The target is a DUF1425 domain-containing protein from Rhodospirillales.

Target sequence: MIAIGLGLGLTACAPVPPPPAPPPTDPRVFILPDVPITADAPAVSTQAGLLRVTVRLVNRTPMDIPVVATTDWADAQGRPIRSTVSAPRRLTVPRFGDAVVDSVAPRATAAAFRVRVEFDPAAP

Starting nanobody, numbered sequentially along the chain: QVQLQESGGGLVQAGGSLRLSCAASGNISSNMPMGWYRQAPGKEREFVAGIHGSRTFYADSVKGRFTISRDNAKNTVYLQMNSLKPEDTAVYYCAALDLSQAKYYWGQGTQVTVSS

Co-folded model of the target and the binder:
Amino acid sequence: MIAIGLGLGLTACAPVPPPPAPPPTDPRVFILPDVPITADAPAVSTQAGLLRVTVRLVNRTPMDIPVVATTDWADAQGRPIRSTVSAPRRLTVPRFGDAVVDSVAPRATAAAFRVRVEFDPAAP
Amino acid sequence: QVQLQESGGGLVQAGGSLRLSCAASGNISSNMPMGWYRQAPGKEREFVAGIHGSRTFYADSVKGRFTISRDNAKNTVYLQMNSLKPEDTAVYYCAALDLSQAKYYWGQGTQVTVSS
């Protein structure tokens, strides 16, 4: 179960160089301070006239990191868009790997978003 | 640039206890994941325990026997090792991960030898 070595590729325990530094954090993705992962800049597109946001979460630790990702949407005036379809996503970011959060806006009036990532409180 | 210095290793009988310390200096953040790895002769380095923020993580082989903790005022991480077994014999390395740089820093290691 224990990750041996220092990263993907697992050439001997020490000599694999780490991947390049991630880009600066995007303010539209907020990873709570106790979550030891990073995020790439969100990819924004449209799906059937609705905003679609894709966020890649990267885990460079030897531990699987279970998280809950919540996407909040707002209209062009910054007013929150409430919807039951914006349910939190539960996922595990695998050790030395990545996972993707994919969210579609609940309404065509959505113009802004914020993704919040925290440890999954229900995980073992 | 982060520098890590382990201490507290030594020879101990099976069933005994040791506490390892890892003093960190340089550009240290309390947000930096830190932890302990170990390497027995002829084996690959393996994860033992980690700490990030208030969360702690353990390899299955040490759960219930080892406890990791951090003193942020001293920039020091501790590994309390209880109920030691001969199979815990290894060089123990402190490690820190700079999330923003995706870079691991390593200490020089401290020897732990558990005699039966």

All effects on binding described here are estimated from computed structures, and none has been checked by experiment.

## Step 1: P33Y

The first replacement puts tyrosine in place of Pro33 in the binder's CDR1. The starting nanobody cannot be placed reliably on the target, so the proline has no contacts to describe.

The variant is a far better predicted binder and becomes the working design. Tyr33 lies against Thr61, Pro62 and Met63 in a target loop. Aromatic rings pack well against proline and methionine, so the tyrosine probably supplies an anchor that the small proline could not.

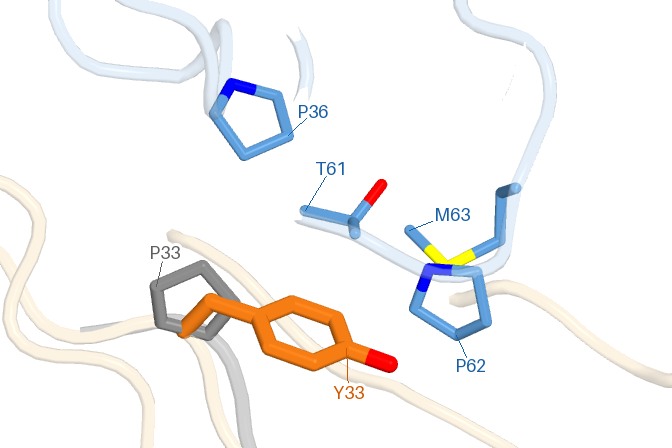
P33Y with the old side chain in gray, the new one in orange, and target Pro36, Thr61, Pro62 and Met63 in blue. These views use one predicted model apiece and draw its polar contacts as dashes; a bond that most other predictions lack is treated as absent in the text.

## Step 2: R55E

Binder Arg55, in CDR2, rests against target Asp34 and Phe119 and forms a salt bridge with the aspartate. Glutamate reverses its charge.

The result is a large predicted loss, and the model no longer settles on a binding mode. The likely cause is that an attractive pair has become two neighboring negative charges. Arg55 stays.

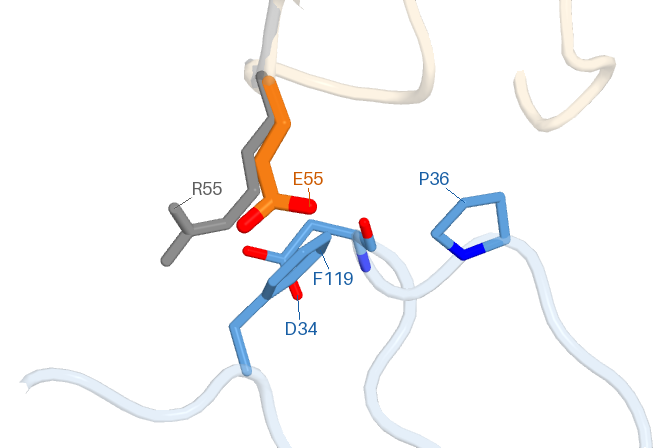
R55E shown with target Asp34, Pro36 and Phe119.

## Step 3: Y33R

This step exchanges binder Tyr33, which touches target Thr61, Pro62 and Met63, for arginine.

The replacement is predicted to impair binding severely, and no dependable complex emerges. Arginine is long enough to reach, but its flexible, charged side chain is probably a poor substitute for a ring on this uncharged patch.

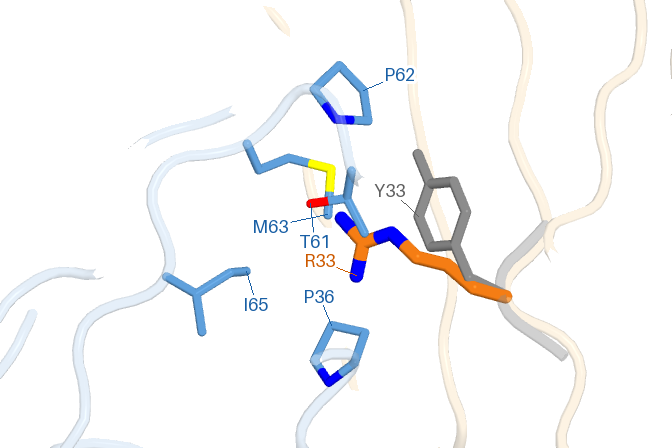
Y33R with target Pro36, Thr61, Pro62, Met63 and Ile65.

## Step 4: L97R

In the binder's CDR3, Leu97 leans against target Arg60. Here it becomes an arginine itself.

This is expected to hurt badly, and the nanobody's placement turns uncertain. Leucine can lie along the nonpolar stem of an arginine, whereas a second arginine may bring both crowding and charge repulsion.

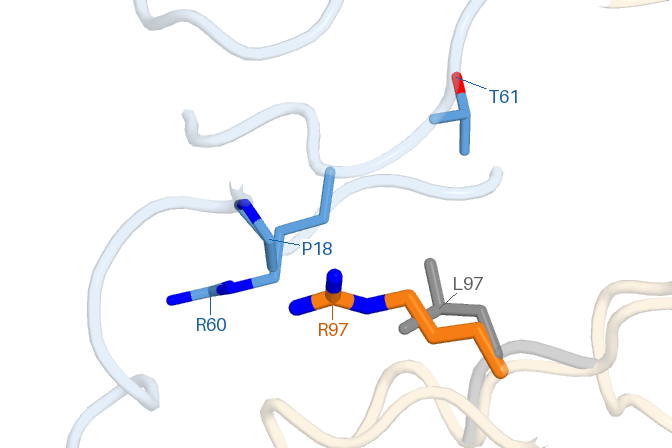
L97R alongside target Pro18, Arg60 and Thr61.

## Step 5: R55F

Phenylalanine replaces binder Arg55, putting an uncharged ring where the arginine meets target Asp34 and Phe119.

The variant is a poorer predicted binder and is set aside. It docks differently, with Phe55 against target Asp72, Trp73, Ala74, Ala112, Phe113 and Arg114. Both replacements at this position remove the salt bridge, which suggests that it helps hold the nanobody at the earlier site.

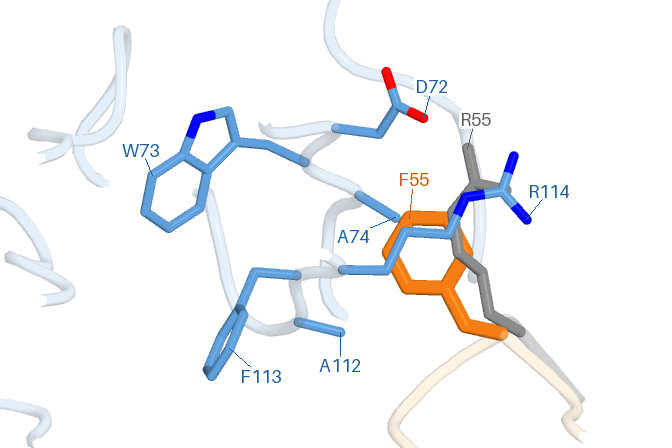
R55F with target Asp72, Trp73, Ala74, Ala112, Phe113 and Arg114.

## Step 6: Y104Q

Binder Tyr104, in CDR3, makes a hydrogen bond to the backbone of target Arg60. Glutamine offers hydrogen-bonding groups on a shorter, more flexible side chain.

A large predicted loss follows, with no well-defined complex. Backbone hydrogen bonds are sensitive to distance and angle, and glutamine probably cannot hold its amide where tyrosine holds its hydroxyl.

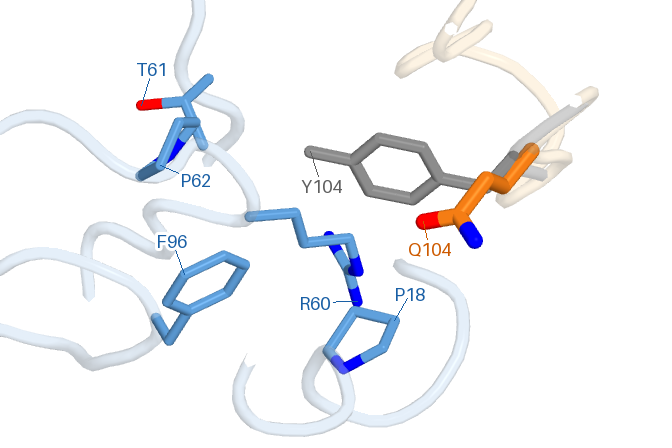
Y104Q shown with target Arg60, Thr61, Pro62 and Phe96.

## Step 7: A102M

Ala102 is another CDR3 residue of the binder that touches target Arg60. Methionine extends it into a long, nonpolar side chain.

The replacement is predicted to be very harmful, leaving no trustworthy arrangement of the two proteins. One plausible reading is that the space beside Arg60 suits a methyl group and little more.

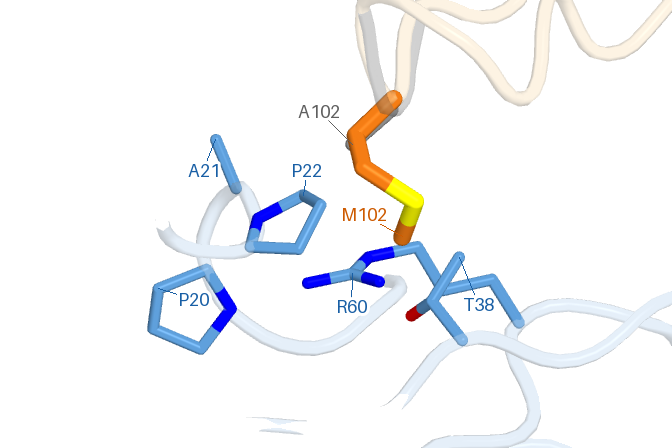
A102M with target Pro20, Ala21, Pro22, Thr38 and Arg60.

## Step 8: L97E

Binder Leu97 now becomes glutamate, opposite in charge to the target Arg60 that it lies against.

This variant is a far poorer predicted binder. It has no reliable docking, so there is no evidence that a salt bridge forms. With both charges faring badly here, the leucine's nonpolar packing seems to be what counts.

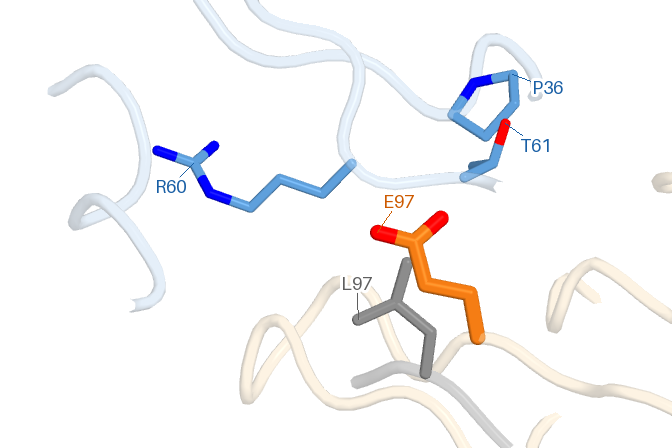
L97E alongside target Pro36, Arg60 and Thr61.

## Step 9: Y104W

Tryptophan takes the place of binder Tyr104, the hydrogen-bond partner of the target's Arg60 backbone. The position stays aromatic and keeps a donor.

The change is expected to hurt greatly, and the binding mode becomes unclear. Tryptophan is wider and carries its donor at a different point, so it may be unable to reproduce the bond. The working design still has only P33Y.

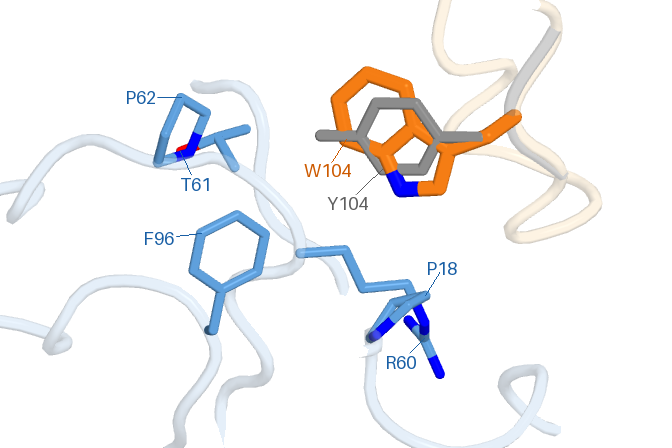
Y104W with target Pro18, Arg60, Thr61, Pro62 and Phe96.

## Step 10: H52Y

In the binder's CDR2, His52 hydrogen-bonds to the backbone of target Pro33 and lies along target Asp34, Val35 and Pro36. It is replaced by tyrosine.

This is a predicted gain, and H52Y joins P33Y in the working design. Tyr52 gives up the hydrogen bond but still covers Asp34, Val35 and Pro36, while binder Leu99 picks up a contact with target Ile37. The larger ring may fit this loop better and let CDR3 settle closer, outweighing the lost bond.

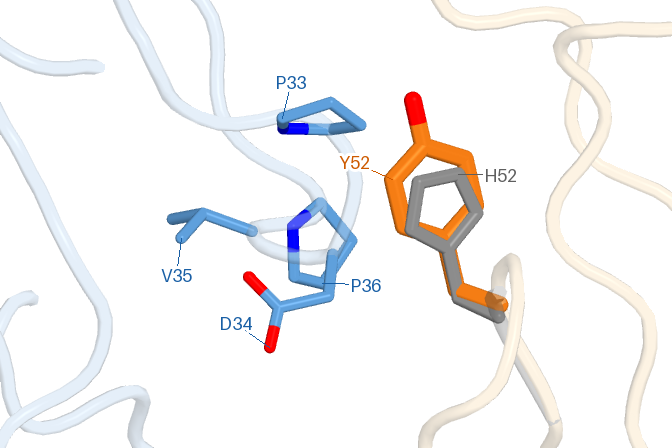
H52Y shown with target Pro33, Asp34, Val35 and Pro36.

## Step 11: Q101T

Binder Gln101, in CDR3, only grazes target Pro22. Threonine makes the side chain shorter and branched.

The replacement is predicted to be harmless but no real help, so Gln101 stays. Thr101 brushes target Ala21 and Pro22 just as lightly. The position probably sits at the rim of the interface, where neither side chain contributes much.

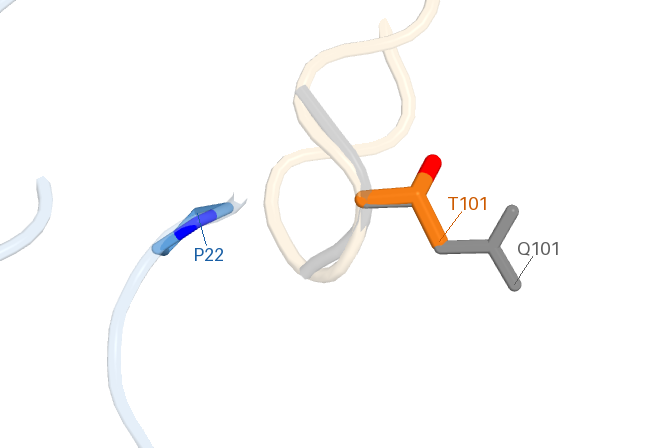
Q101T with target Pro22.

## Step 12: Y104W

Tryptophan is tried again at binder position 104, now with Tyr52 present. The tyrosine it replaces still bonds to the backbone of target Arg60.

Once more the predicted loss is large, and the complex is poorly defined. The improvement in CDR2 apparently cannot make up for disturbing this CDR3 contact.

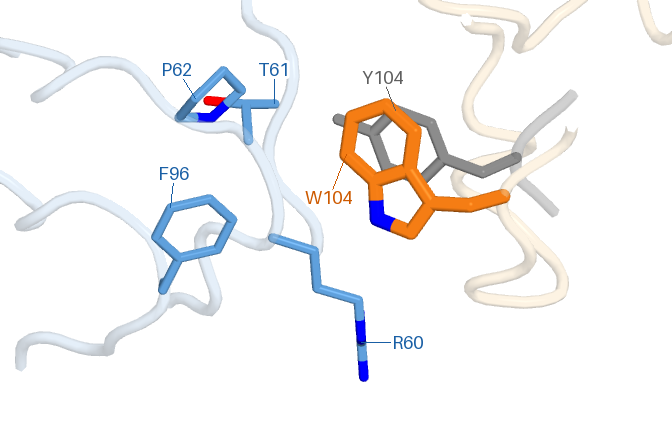
Y104W alongside target Arg60, Thr61, Pro62 and Phe96.

## Step 13: Y104I

Isoleucine replaces binder Tyr104, setting a branched hydrocarbon where the tyrosine bonds to the target's Arg60 backbone.

It is predicted to impair binding sharply, and the model finds no convincing fit. The isoleucine side chain cannot form a hydrogen bond at all. Taken with glutamine and tryptophan, this suggests that the site favors tyrosine's particular combination of ring, reach and hydroxyl.

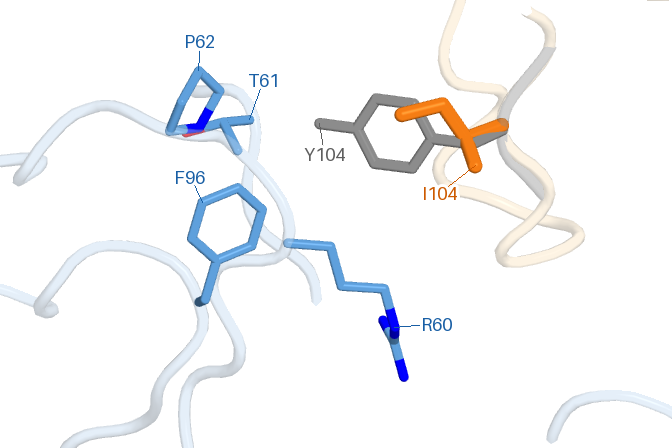
Y104I with target Arg60, Thr61, Pro62 and Phe96.

## Step 14: A102E

Binder Ala102 becomes glutamate, placing a negative charge at its contact with target Arg60.

The variant is a poorer predicted binder, so alanine is kept. Glu102 does lie against Arg60 and forms a salt bridge with it, but binder Leu99 loses its contacts with target Ile37 and Thr38. Making room for the longer side chain probably shifts CDR3, costing more in packing than the charge pair returns.

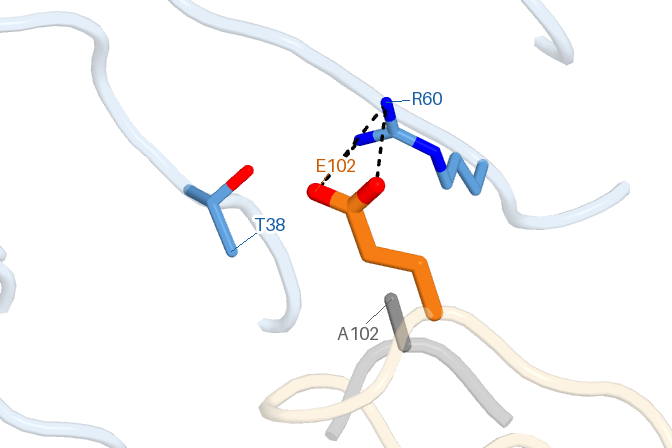
A102E shown with target Thr38 and Arg60.

## Step 15: Y33W

Binder Tyr33, still resting on target Thr61, Pro62 and Met63, is enlarged to tryptophan.

This is predicted to improve binding, and the working design now carries Trp33 and Tyr52. Trp33 keeps the contacts with Thr61 and Pro62 and trades Met63 for target Pro36. Its broader ring system reaches a proline in each of two target loops, which may explain its advantage over tyrosine.

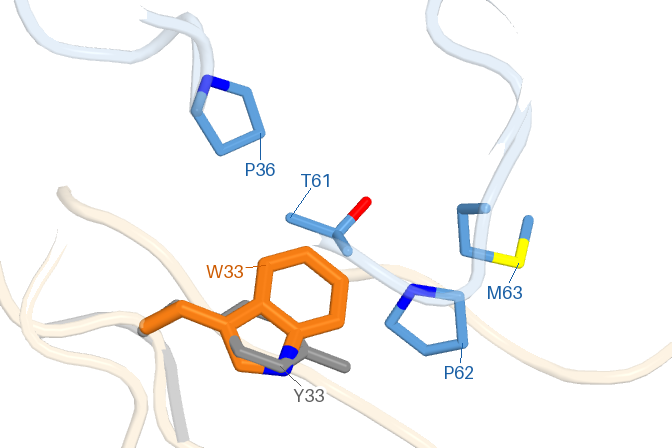
Y33W with target Pro36, Thr61, Pro62 and Met63.

## Step 16: G53N

Gly53, in the binder's CDR2, has no consistent contact with the target. Asparagine adds a small polar side chain.

Predicted binding is essentially unchanged, and the glycine stays. Asn53 does form a hydrogen bond to the backbone of target Pro33. Such a bond may do little more than replace those that both partners would otherwise make with water.

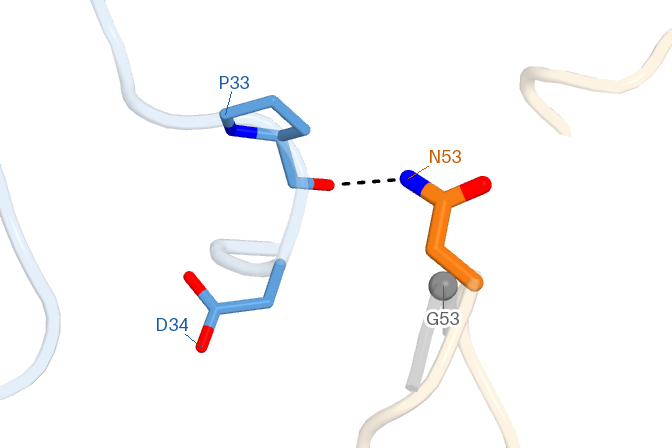
G53N alongside target Pro33 and Asp34.

## Step 17: F57R

Binder Phe57, in CDR2, sits among target Pro36, Met63, Ile65 and Phe119. This step changes it to arginine.

The outcome is a large predicted loss, with the nanobody no longer placed securely. These target residues make a hydrophobic patch spanning loops and strands. Arginine probably both gives up the ring's fit and brings a charge onto a surface that cannot compensate for it.

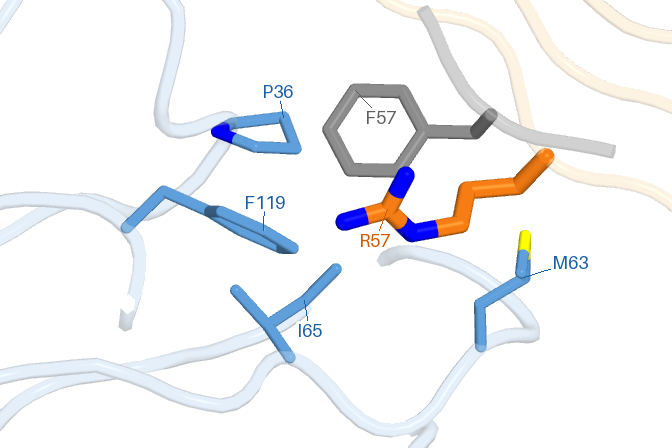
F57R with target Pro36, Met63, Ile65 and Phe119.

## Step 18: A102V

Valine adds two methyl groups to binder Ala102, beside target Arg60, and keeps the position nonpolar.

The replacement is predicted to be very harmful. Val102 still touches Arg60 and also reaches target Pro22, while binder Phe57 loses contact with target Pro36. These modest changes do not fully explain the size of the loss. Still, methionine, glutamate and valine all fare worse than alanine, which points to limited room.

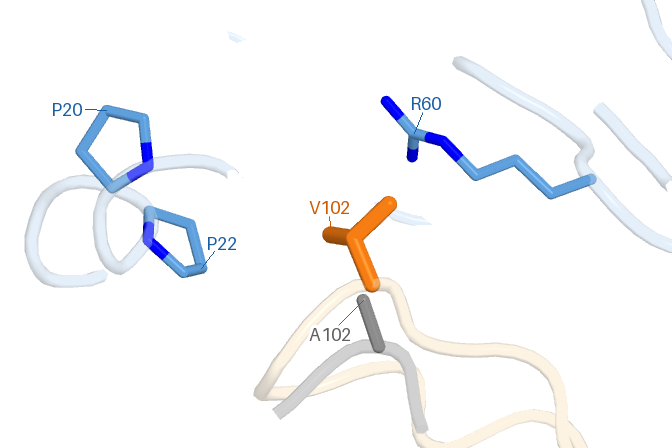
A102V shown with target Pro20, Pro22 and Arg60.

## Step 19: L97W

Tryptophan replaces binder Leu97, presenting a larger, mostly hydrophobic surface at its contact with target Arg60.

The variant is a far poorer predicted binder, without a credible docked structure. Avoiding charge is evidently not enough here, and leucine's size and shape probably matter too.

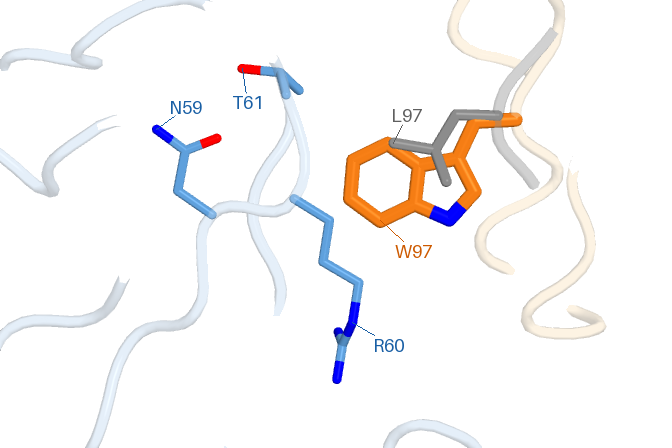
L97W with target Asn59, Arg60 and Thr61.

## The best design and what the target wants

The best design overall is the working design from step 15, which differs from the start by P33W/H52Y. It is a far better predicted binder than the starting nanobody, although confidence in its modeled interface is only moderate.

Final sequence: QVQLQESGGGLVQAGGSLRLSCAASGNISSNMWMGWYRQAPGKEREFVAGIYGSRTFYADSVKGRFTISRDNAKNTVYLQMNSLKPEDTAVYYCAALDLSQAKYYWGQGTQVTVSS

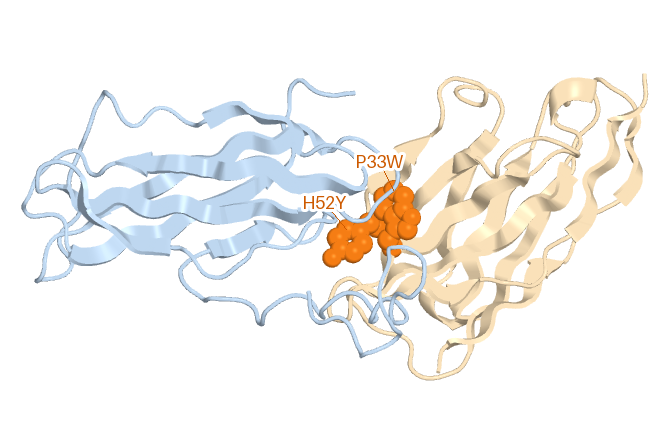
The whole final complex, with the target in pale blue, the binder in pale orange and the P33W/H52Y side chains as orange spheres.

The predictions favor aromatic side chains over the target loops around Pro36 and Pro62. Binder position 33 does best with tryptophan, which spans both loops, and position 52 prefers tyrosine to histidine. Binder Phe57 covers the hydrophobic patch that includes target Ile65 and Phe119, while binder Arg55 supplies a positive charge for target Asp34. In the binder's framework, Tyr37 touches target Pro62 and Phe47 touches target Pro62 and Met63, though neither is varied here.

Around target Arg60, the predictions favor keeping the binder's CDR3 as it is: a medium-sized aliphatic leucine at 97, a small alanine at 102, and tyrosine at 104 for the backbone hydrogen bond. Binder Leu99 adds packing against target Pro36, Ile37 and Thr38 that appears worth preserving. The replacements tried at binder positions 53 and 101 make little predicted difference.

The binder changes expected to hurt are arginine at 33 or 57, either charge or a bulky ring at 97, a larger residue at 102, and loss of Arg55 or Tyr104. In these models, a new salt bridge or hydrogen bond is not enough by itself, and the gains come from fitting aromatic rings against the target's proline-containing loops.